Side-chain replacements in a minibinder against a putative zinc ribbon protein

The target was a putative zinc ribbon domain-containing protein from Bacteroidota. Its site combined methionine-rich helices with neighboring loops, and a 79-residue minibinder engaged it mainly through the binder's second and third helices. All structures and binding effects described here were predicted by computation rather than measured.

Target sequence: MKPENFCQSCSMPLDNPEMLGTEKDGSKSNEYCKYCYQNGAFINPNMTLKEMTSVVINQMEKMHIDSKTIDMAVSSLPHLKRWSMKSASL

Starting binder: GEEEERKAEARSRELYERLKKDPDSPEVRAEIDQFAEEETKYLKELVKKGEITEEDKFYLLLRYFGNFFLFLYFHDNFQ

Computed backbone of the complex, before any changes:
């Protein structure tokens, strides 16, 4: 059962509206979660994909999440808009 | 099943509210860790039985534990 929307920065499912980030005008983002994106900007704008990957691994390992789930989370990150759209537009 | 998903979501919400009130509580953090180990074990058994896929397990674990990953990361690194 795959959710339709994921945070395009950290891969968190966006099924719950309370987890959505905010645009500069206060409206809800439909692409990013509130931990990554507020007021139209990334909270950590200088974070690299490698740094985000390390965060995901470390947080999931600390909670004893299985290695297959960790691998899937890590594999999802390069395809997200934040990390794959660097050279496209904007 | 359905009942186990309802229980997991309720447990996740309850623990997240307690974590927000006392982010450094060793007791709450230990309960979250135990919950994650238990849920991961249960979902692995469902995958083994063919009742859910590895992808289903991944999405369920993110649904239940994503808030904890992000909250604790920011609390512990940005104080």
């Amino acid at each position: 059962m795959k959710p339709e929307n994921f945070c395009q920065s950290c891969s968190m499912p966006l099924d719950n509206p309370e987890m959505l980030g905010t645009e500069k005008d206060g409206s809800k983002s439909n692409e990013y979660c509130k931990y990554c994106y507020q007021n139209g900007a990334f909270i950590n704008p200088n974070m690299t994909l490698k740094e985000m990957t390390s965060v995901v691994i470390n947080q999931m390992e600390k909670m004893h999440i299985d290695s297959k789930t960790i691998d899937m989370a890590v594999s999802s990150l390069p395809h997200l808009k934040r990390w794959s759209m660097k050279s496209a537009s904007l | 099943g359905e009942e186990e998903e309802r229980k997991a979501e309720a447990r996740s919400r309850e623990l997240y509210e307690r974590l927000k009130k006392d982010p450094d509580s060793p007791e709450v953090r230990a309960e979250i860790d135990q919950f994650a180990e238990e849920e991961t074990k249960y979902l692995k058994e469902l995958v083994k039985k063919g009742e859910i896929t590895e992808e289903d397990k991944f999405y369920l674990l993110l649904r239940y534990f994503g808030n904890f990953f992000l909250f604790l990361y920011f609390h512990d690194n940005f104080q």

Each trial was compared with the template, the best design up to that point.

In trial 1, N67P left predicted affinity about the same and was not kept. Asn67 in binder helix 3 had rested against target Met12 and Met19. Proline kept Met12 and exchanged Met19 for Tyr35, apparently an even trade.

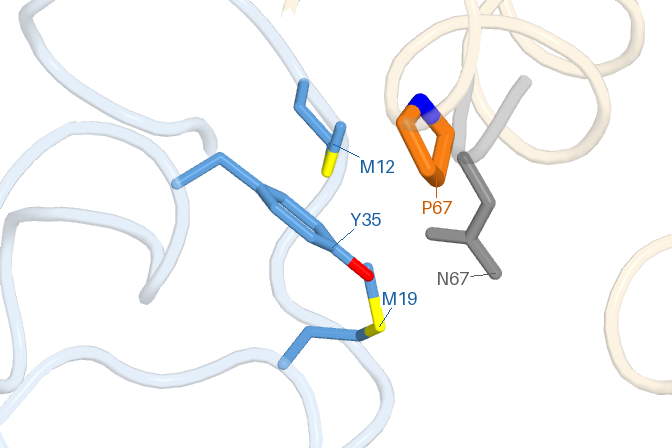
N67P beside target Met12, Met19 and Tyr35, with the old side chain gray, the new one orange and target residues blue. These views use one predicted model apiece and draw its polar contacts as dashes; the text follows the consensus of the predictions, so the two can differ.

In trial 2, E54M lowered predicted affinity. Glu54 in binder helix 3 had formed a salt bridge with target Lys68 while lying near the like-charged Asp66. Methionine packed against Lys68 and Met72, which may not have compensated for the lost charge pairing.

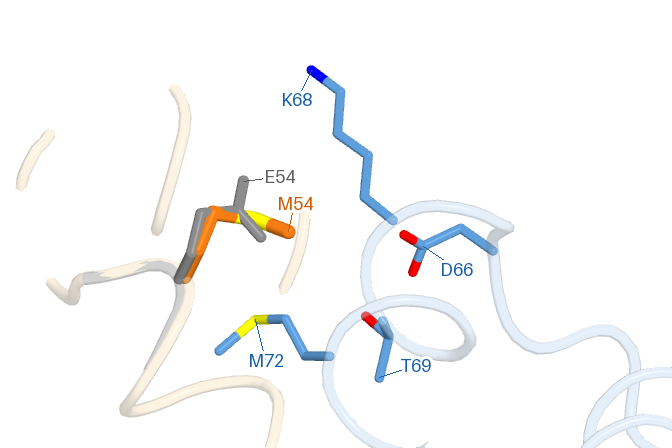
E54M with target Asp66, Lys68 and Met72.

The E37K replacement of trial 3 was neutral in the calculation and was not adopted. In binder helix 2, lysine lost the glutamate's hydrogen bond to target His64 but still lay against that residue, suggesting that the bond contributed little.

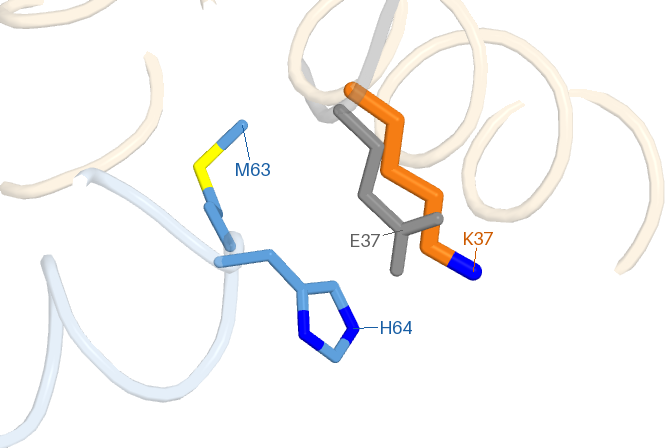
E37K with target Met63 and His64.

Trial 4, A36Q/E54I/F58T/L72N, was strongly disfavored by the calculation. Binder Ala36 had contacted target Met63, Glu54 had paired with target Lys68, and Phe58 had covered target Met72 and Ala73, whereas Leu72 only grazed the site. The variant could not be placed reliably, and no single replacement could be blamed.

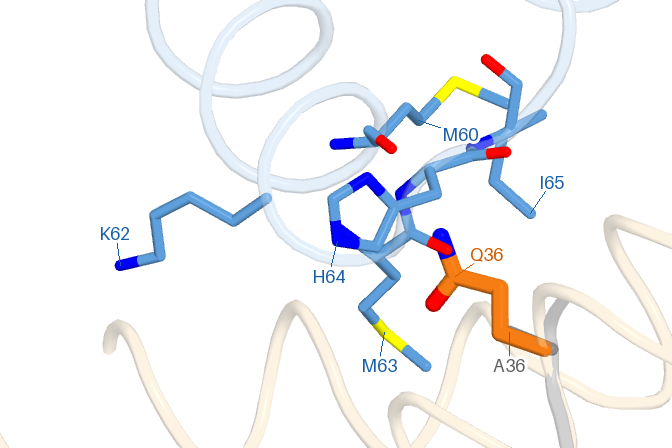
A36Q, laid onto the template's pose, with target Met60, Met63 and His64.

With R63H in trial 5, predicted affinity was essentially unchanged, and the template stayed. The salt bridge from binder Arg63 in helix 3 to target Asp15 became a hydrogen bond, so a full positive charge seemed unnecessary there.

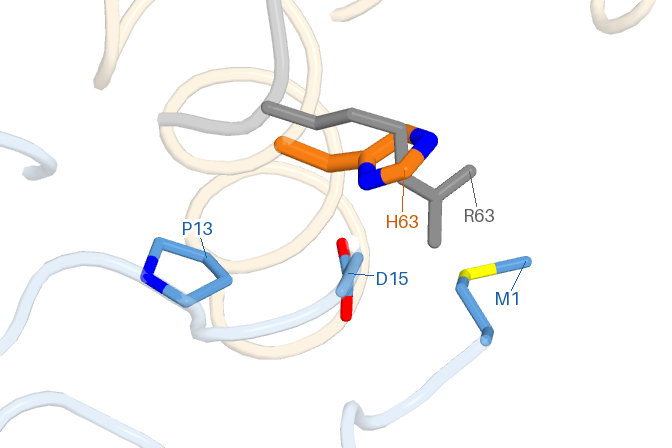
R63H with target Met1, Pro13 and Asp15.

In trial 6, A36G/K57E/L70N/L72I sharply decreased predicted affinity. No dependable model of the complex emerged. Binder Lys57 had paired with target Asp66, and binder Leu70 had nestled among target Cys10, Met12 and Tyr35. Charge reversal, a polar amide in a nonpolar patch and a helix-weakening glycine were all plausible causes, but none was isolated.

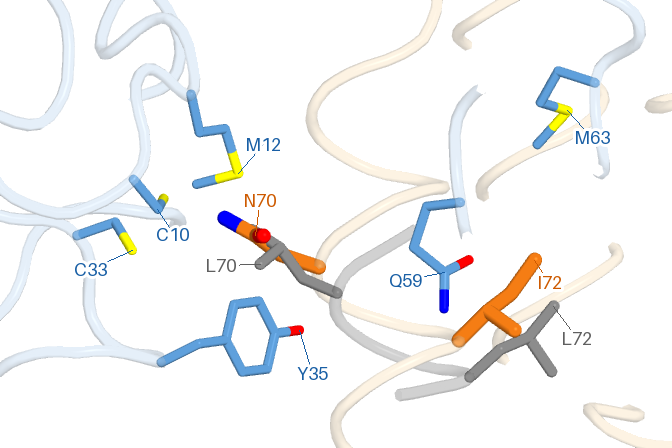
L70N/L72I with target Cys10, Met12, Tyr35 and Gln59.

In trial 7, D33E/F58L/L70M/F74N increased predicted affinity and became the template. Binder Leu58 kept the phenylalanine's contacts with target Met72 and Ala73 and added Thr69. Met70 retained target Cys10 and Tyr35 but not Met12, Asn74 traded ring packing on Tyr35 for a hydrogen bond to its backbone, and Glu33 remained peripheral. Binder Asp56 also gained a salt bridge with target Lys2. The benefit could be assigned only to the set.

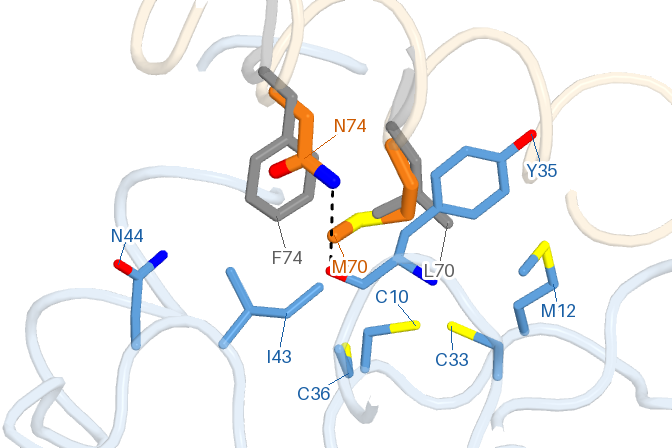
L70M/F74N with target Cys10, Met12 and Tyr35.

Trial 8, G66M, was favored by the calculation and carried forward. Gly66 in binder helix 3 had scarcely reached target Met12, whereas methionine packed against both Cys10 and Met12. The flexible, nonpolar side chain probably filled a space beside this target loop, and replacing glycine may also have steadied the helix.

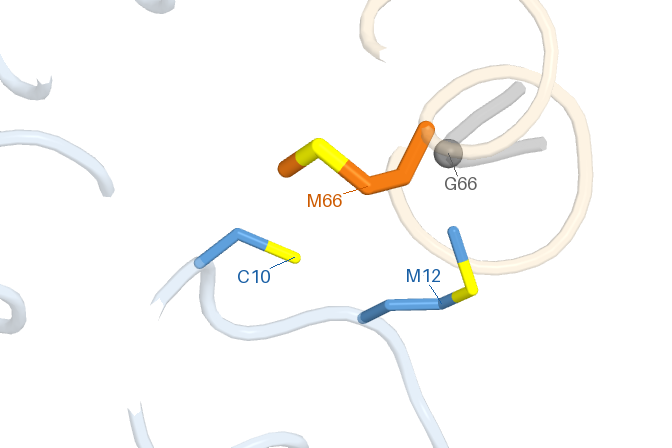
G66M with target Cys10 and Met12.

In trial 9, R63E gave higher predicted affinity and entered the template. The salt bridge to target Asp15 was replaced by a close approach of like charges, normally a penalty. Elsewhere, binder Glu5 and Leu60 picked up target Met1, while binder Asp56 lost its pairing with Lys2 and binder Tyr59 lost Pro13 and Asp15. These contacts did not readily explain the gain.

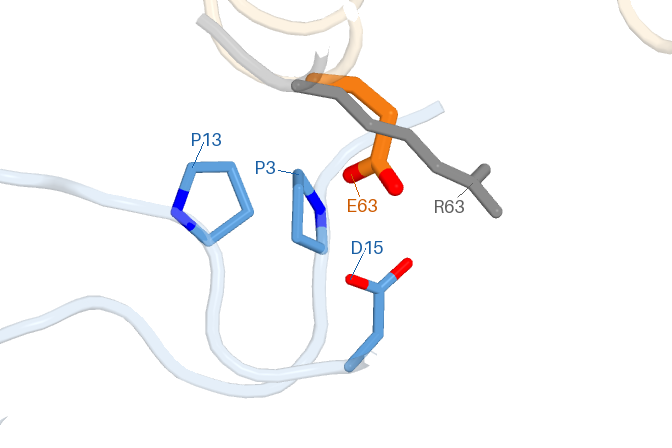
R63E with target Pro3, Pro13 and Asp15.

Trial 10, E33V, made little difference to predicted affinity and was set aside. Glu33 in binder helix 2 had by then settled against target Met63, while valine only skimmed Lys62, Met63 and His64. This edge contact appeared dispensable.

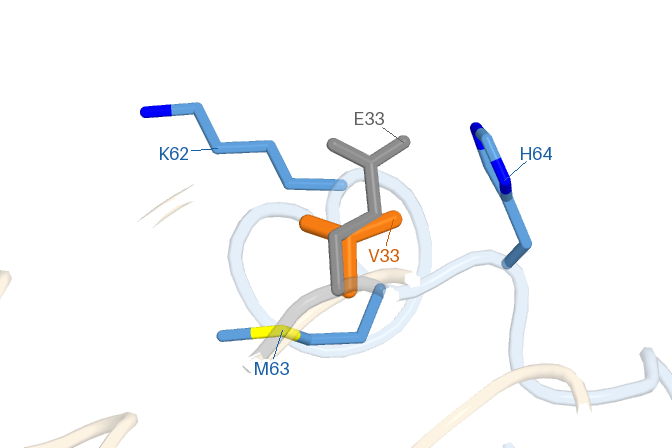
E33V with target Lys62, Met63 and His64.

For E54D/E63H/F71L/L72F in trial 11, predicted affinity was lower. Binder Asp54 formed a salt bridge with target Lys68, His63 exchanged the like-charge approach to target Asp15 for a hydrogen bond, Leu71 stayed on target Tyr35, and Phe72 reached target Met63. Against these seemingly benign changes, binder Thr40 and Lys44 parted from target Asp66, and binder Glu5 from Met1. Those losses may have mattered, but the responsible replacement was unclear.

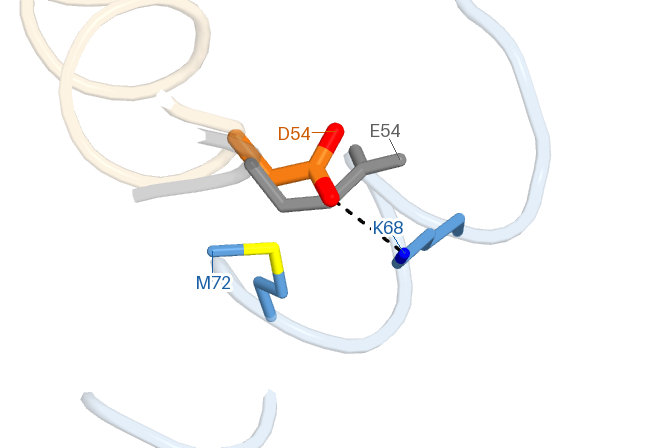
E54D with target Lys68 and Met72.

In trial 12, K57M caused a large decrease in predicted affinity. Lys57 in binder helix 3 had made a salt bridge with target Asp66 and a hydrogen bond to Thr69. Methionine, similar in length but uncharged, made neither and hardly met Thr69. A new salt bridge from binder Lys44 to Asp66 did not make up the loss, implying that the charged group was needed at position 57 specifically.

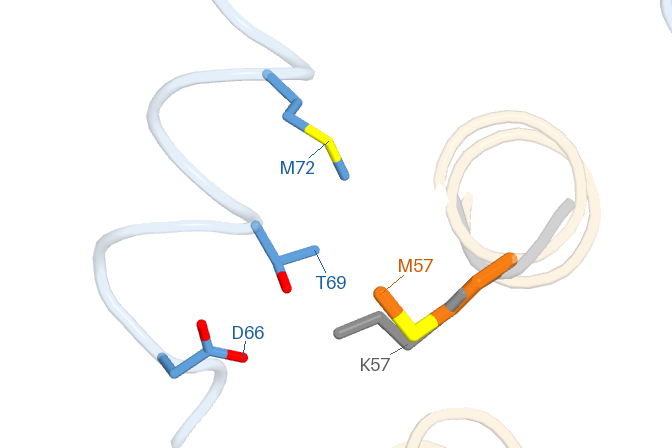
K57M with target Asp66, Thr69 and Met72.

Trial 13, E5Y/E37S/L58I/N67V, gave much lower predicted affinity. Binder Tyr5 lost target Met1, Ser37 lost target His64, and Val67 only brushed target Met12, while Ile58 kept the leucine's partners. Thinner packing, or the modest helix propensity of β-branched isoleucine and valine, could have contributed, but the effects were not separable.

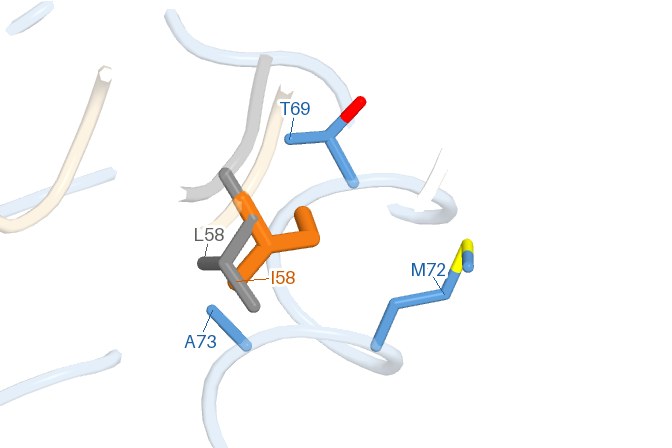
L58I with target Thr69, Met72 and Ala73.

In trial 14, M66E was disfavored by the calculation. Binder Met66 had lain along target Cys10, Ser11 and Met12, whereas glutamate contacted Met12 and Met19. As with glycine, Cys10 went without this partner, consistent with a preference for a long nonpolar side chain against the loop.

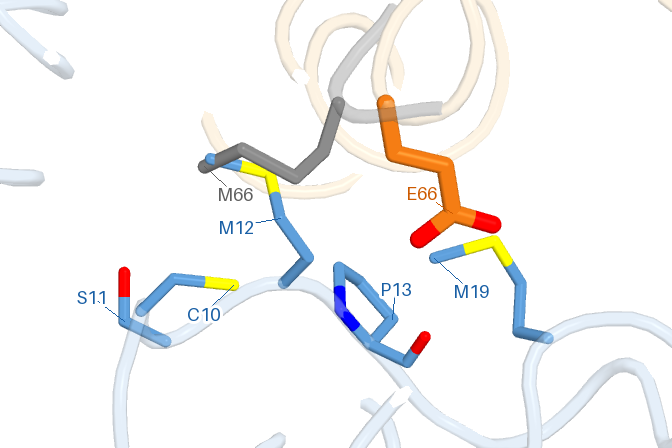
M66E with target Cys10, Ser11, Met12 and Met19.

With F69W in trial 15, predicted affinity decreased steeply. Tryptophan met the same target residues as Phe69 in binder helix 3, namely Gln59, Met60, Met63 and Ile65, but binder Thr40 and Lys44 came away from target Asp66. The larger ring may have fitted this mostly nonpolar pocket only by disturbing the packing next to it.

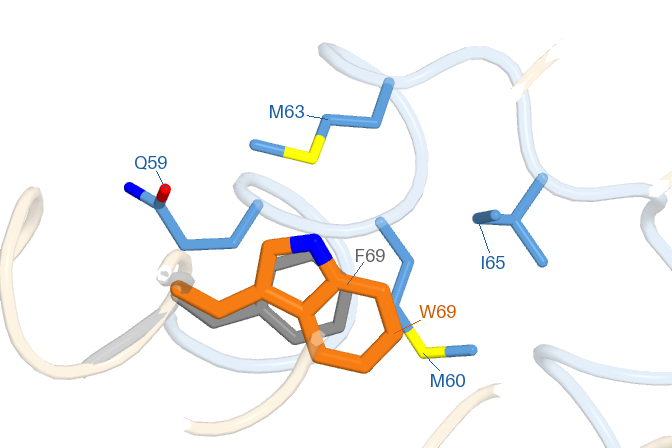
F69W with target Gln59, Met60, Met63 and Ile65.

In trial 16, the reversion N74F left predicted affinity roughly level and was not retained. Binder Asn74 was by then only marginally in contact with target Tyr35, and phenylalanine restored packing there without evident benefit. The position seemed to accept either residue.

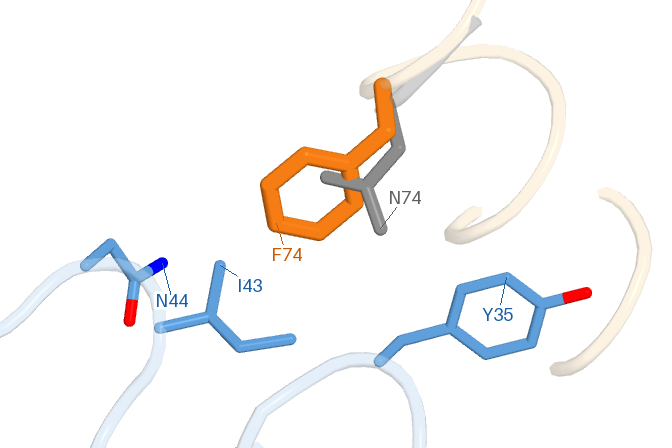
N74F with target Tyr35, Ile43 and Asn44.

The best design overall was the template from trial 9, carrying D33E/F58L/R63E/G66M/L70M/F74N. Its predicted affinity was far higher than that of the starting binder, and its interface was modelled with confidence.

Final binder: GEEEERKAEARSRELYERLKKDPDSPEVRAEIEQFAEEETKYLKELVKKGEITEEDKLYLLLEYFMNFFMFLYNHDNFQ

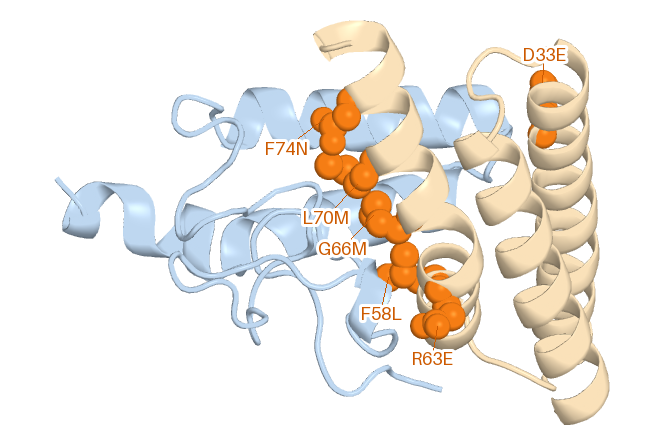
The final complex, with the target pale blue, the binder pale orange and side chains that differ from the start as orange spheres.

Taken together, the predictions favored an interface carried by binder helix 3. Single replacements supported a lysine at position 57 for target Asp66 and Thr69, a phenylalanine-sized ring at 69 for the pocket around target Met60 and Met63, and methionine at 66 for the target loop from Cys10 to Met12. Glutamate was preferred to methionine at 54 and, for unclear reasons, to arginine at 63. Nonpolar Leu58 and Met70 on the binder covered the patches at target Met72 and Tyr35, although they were favored only as part of a group. Binder positions 33, 37, 67 and 74 tolerated the single replacements tried. The calculations argued against removing the charge at 57 or 54, enlarging the ring at 69, and placing glycine or an acidic side chain at 66.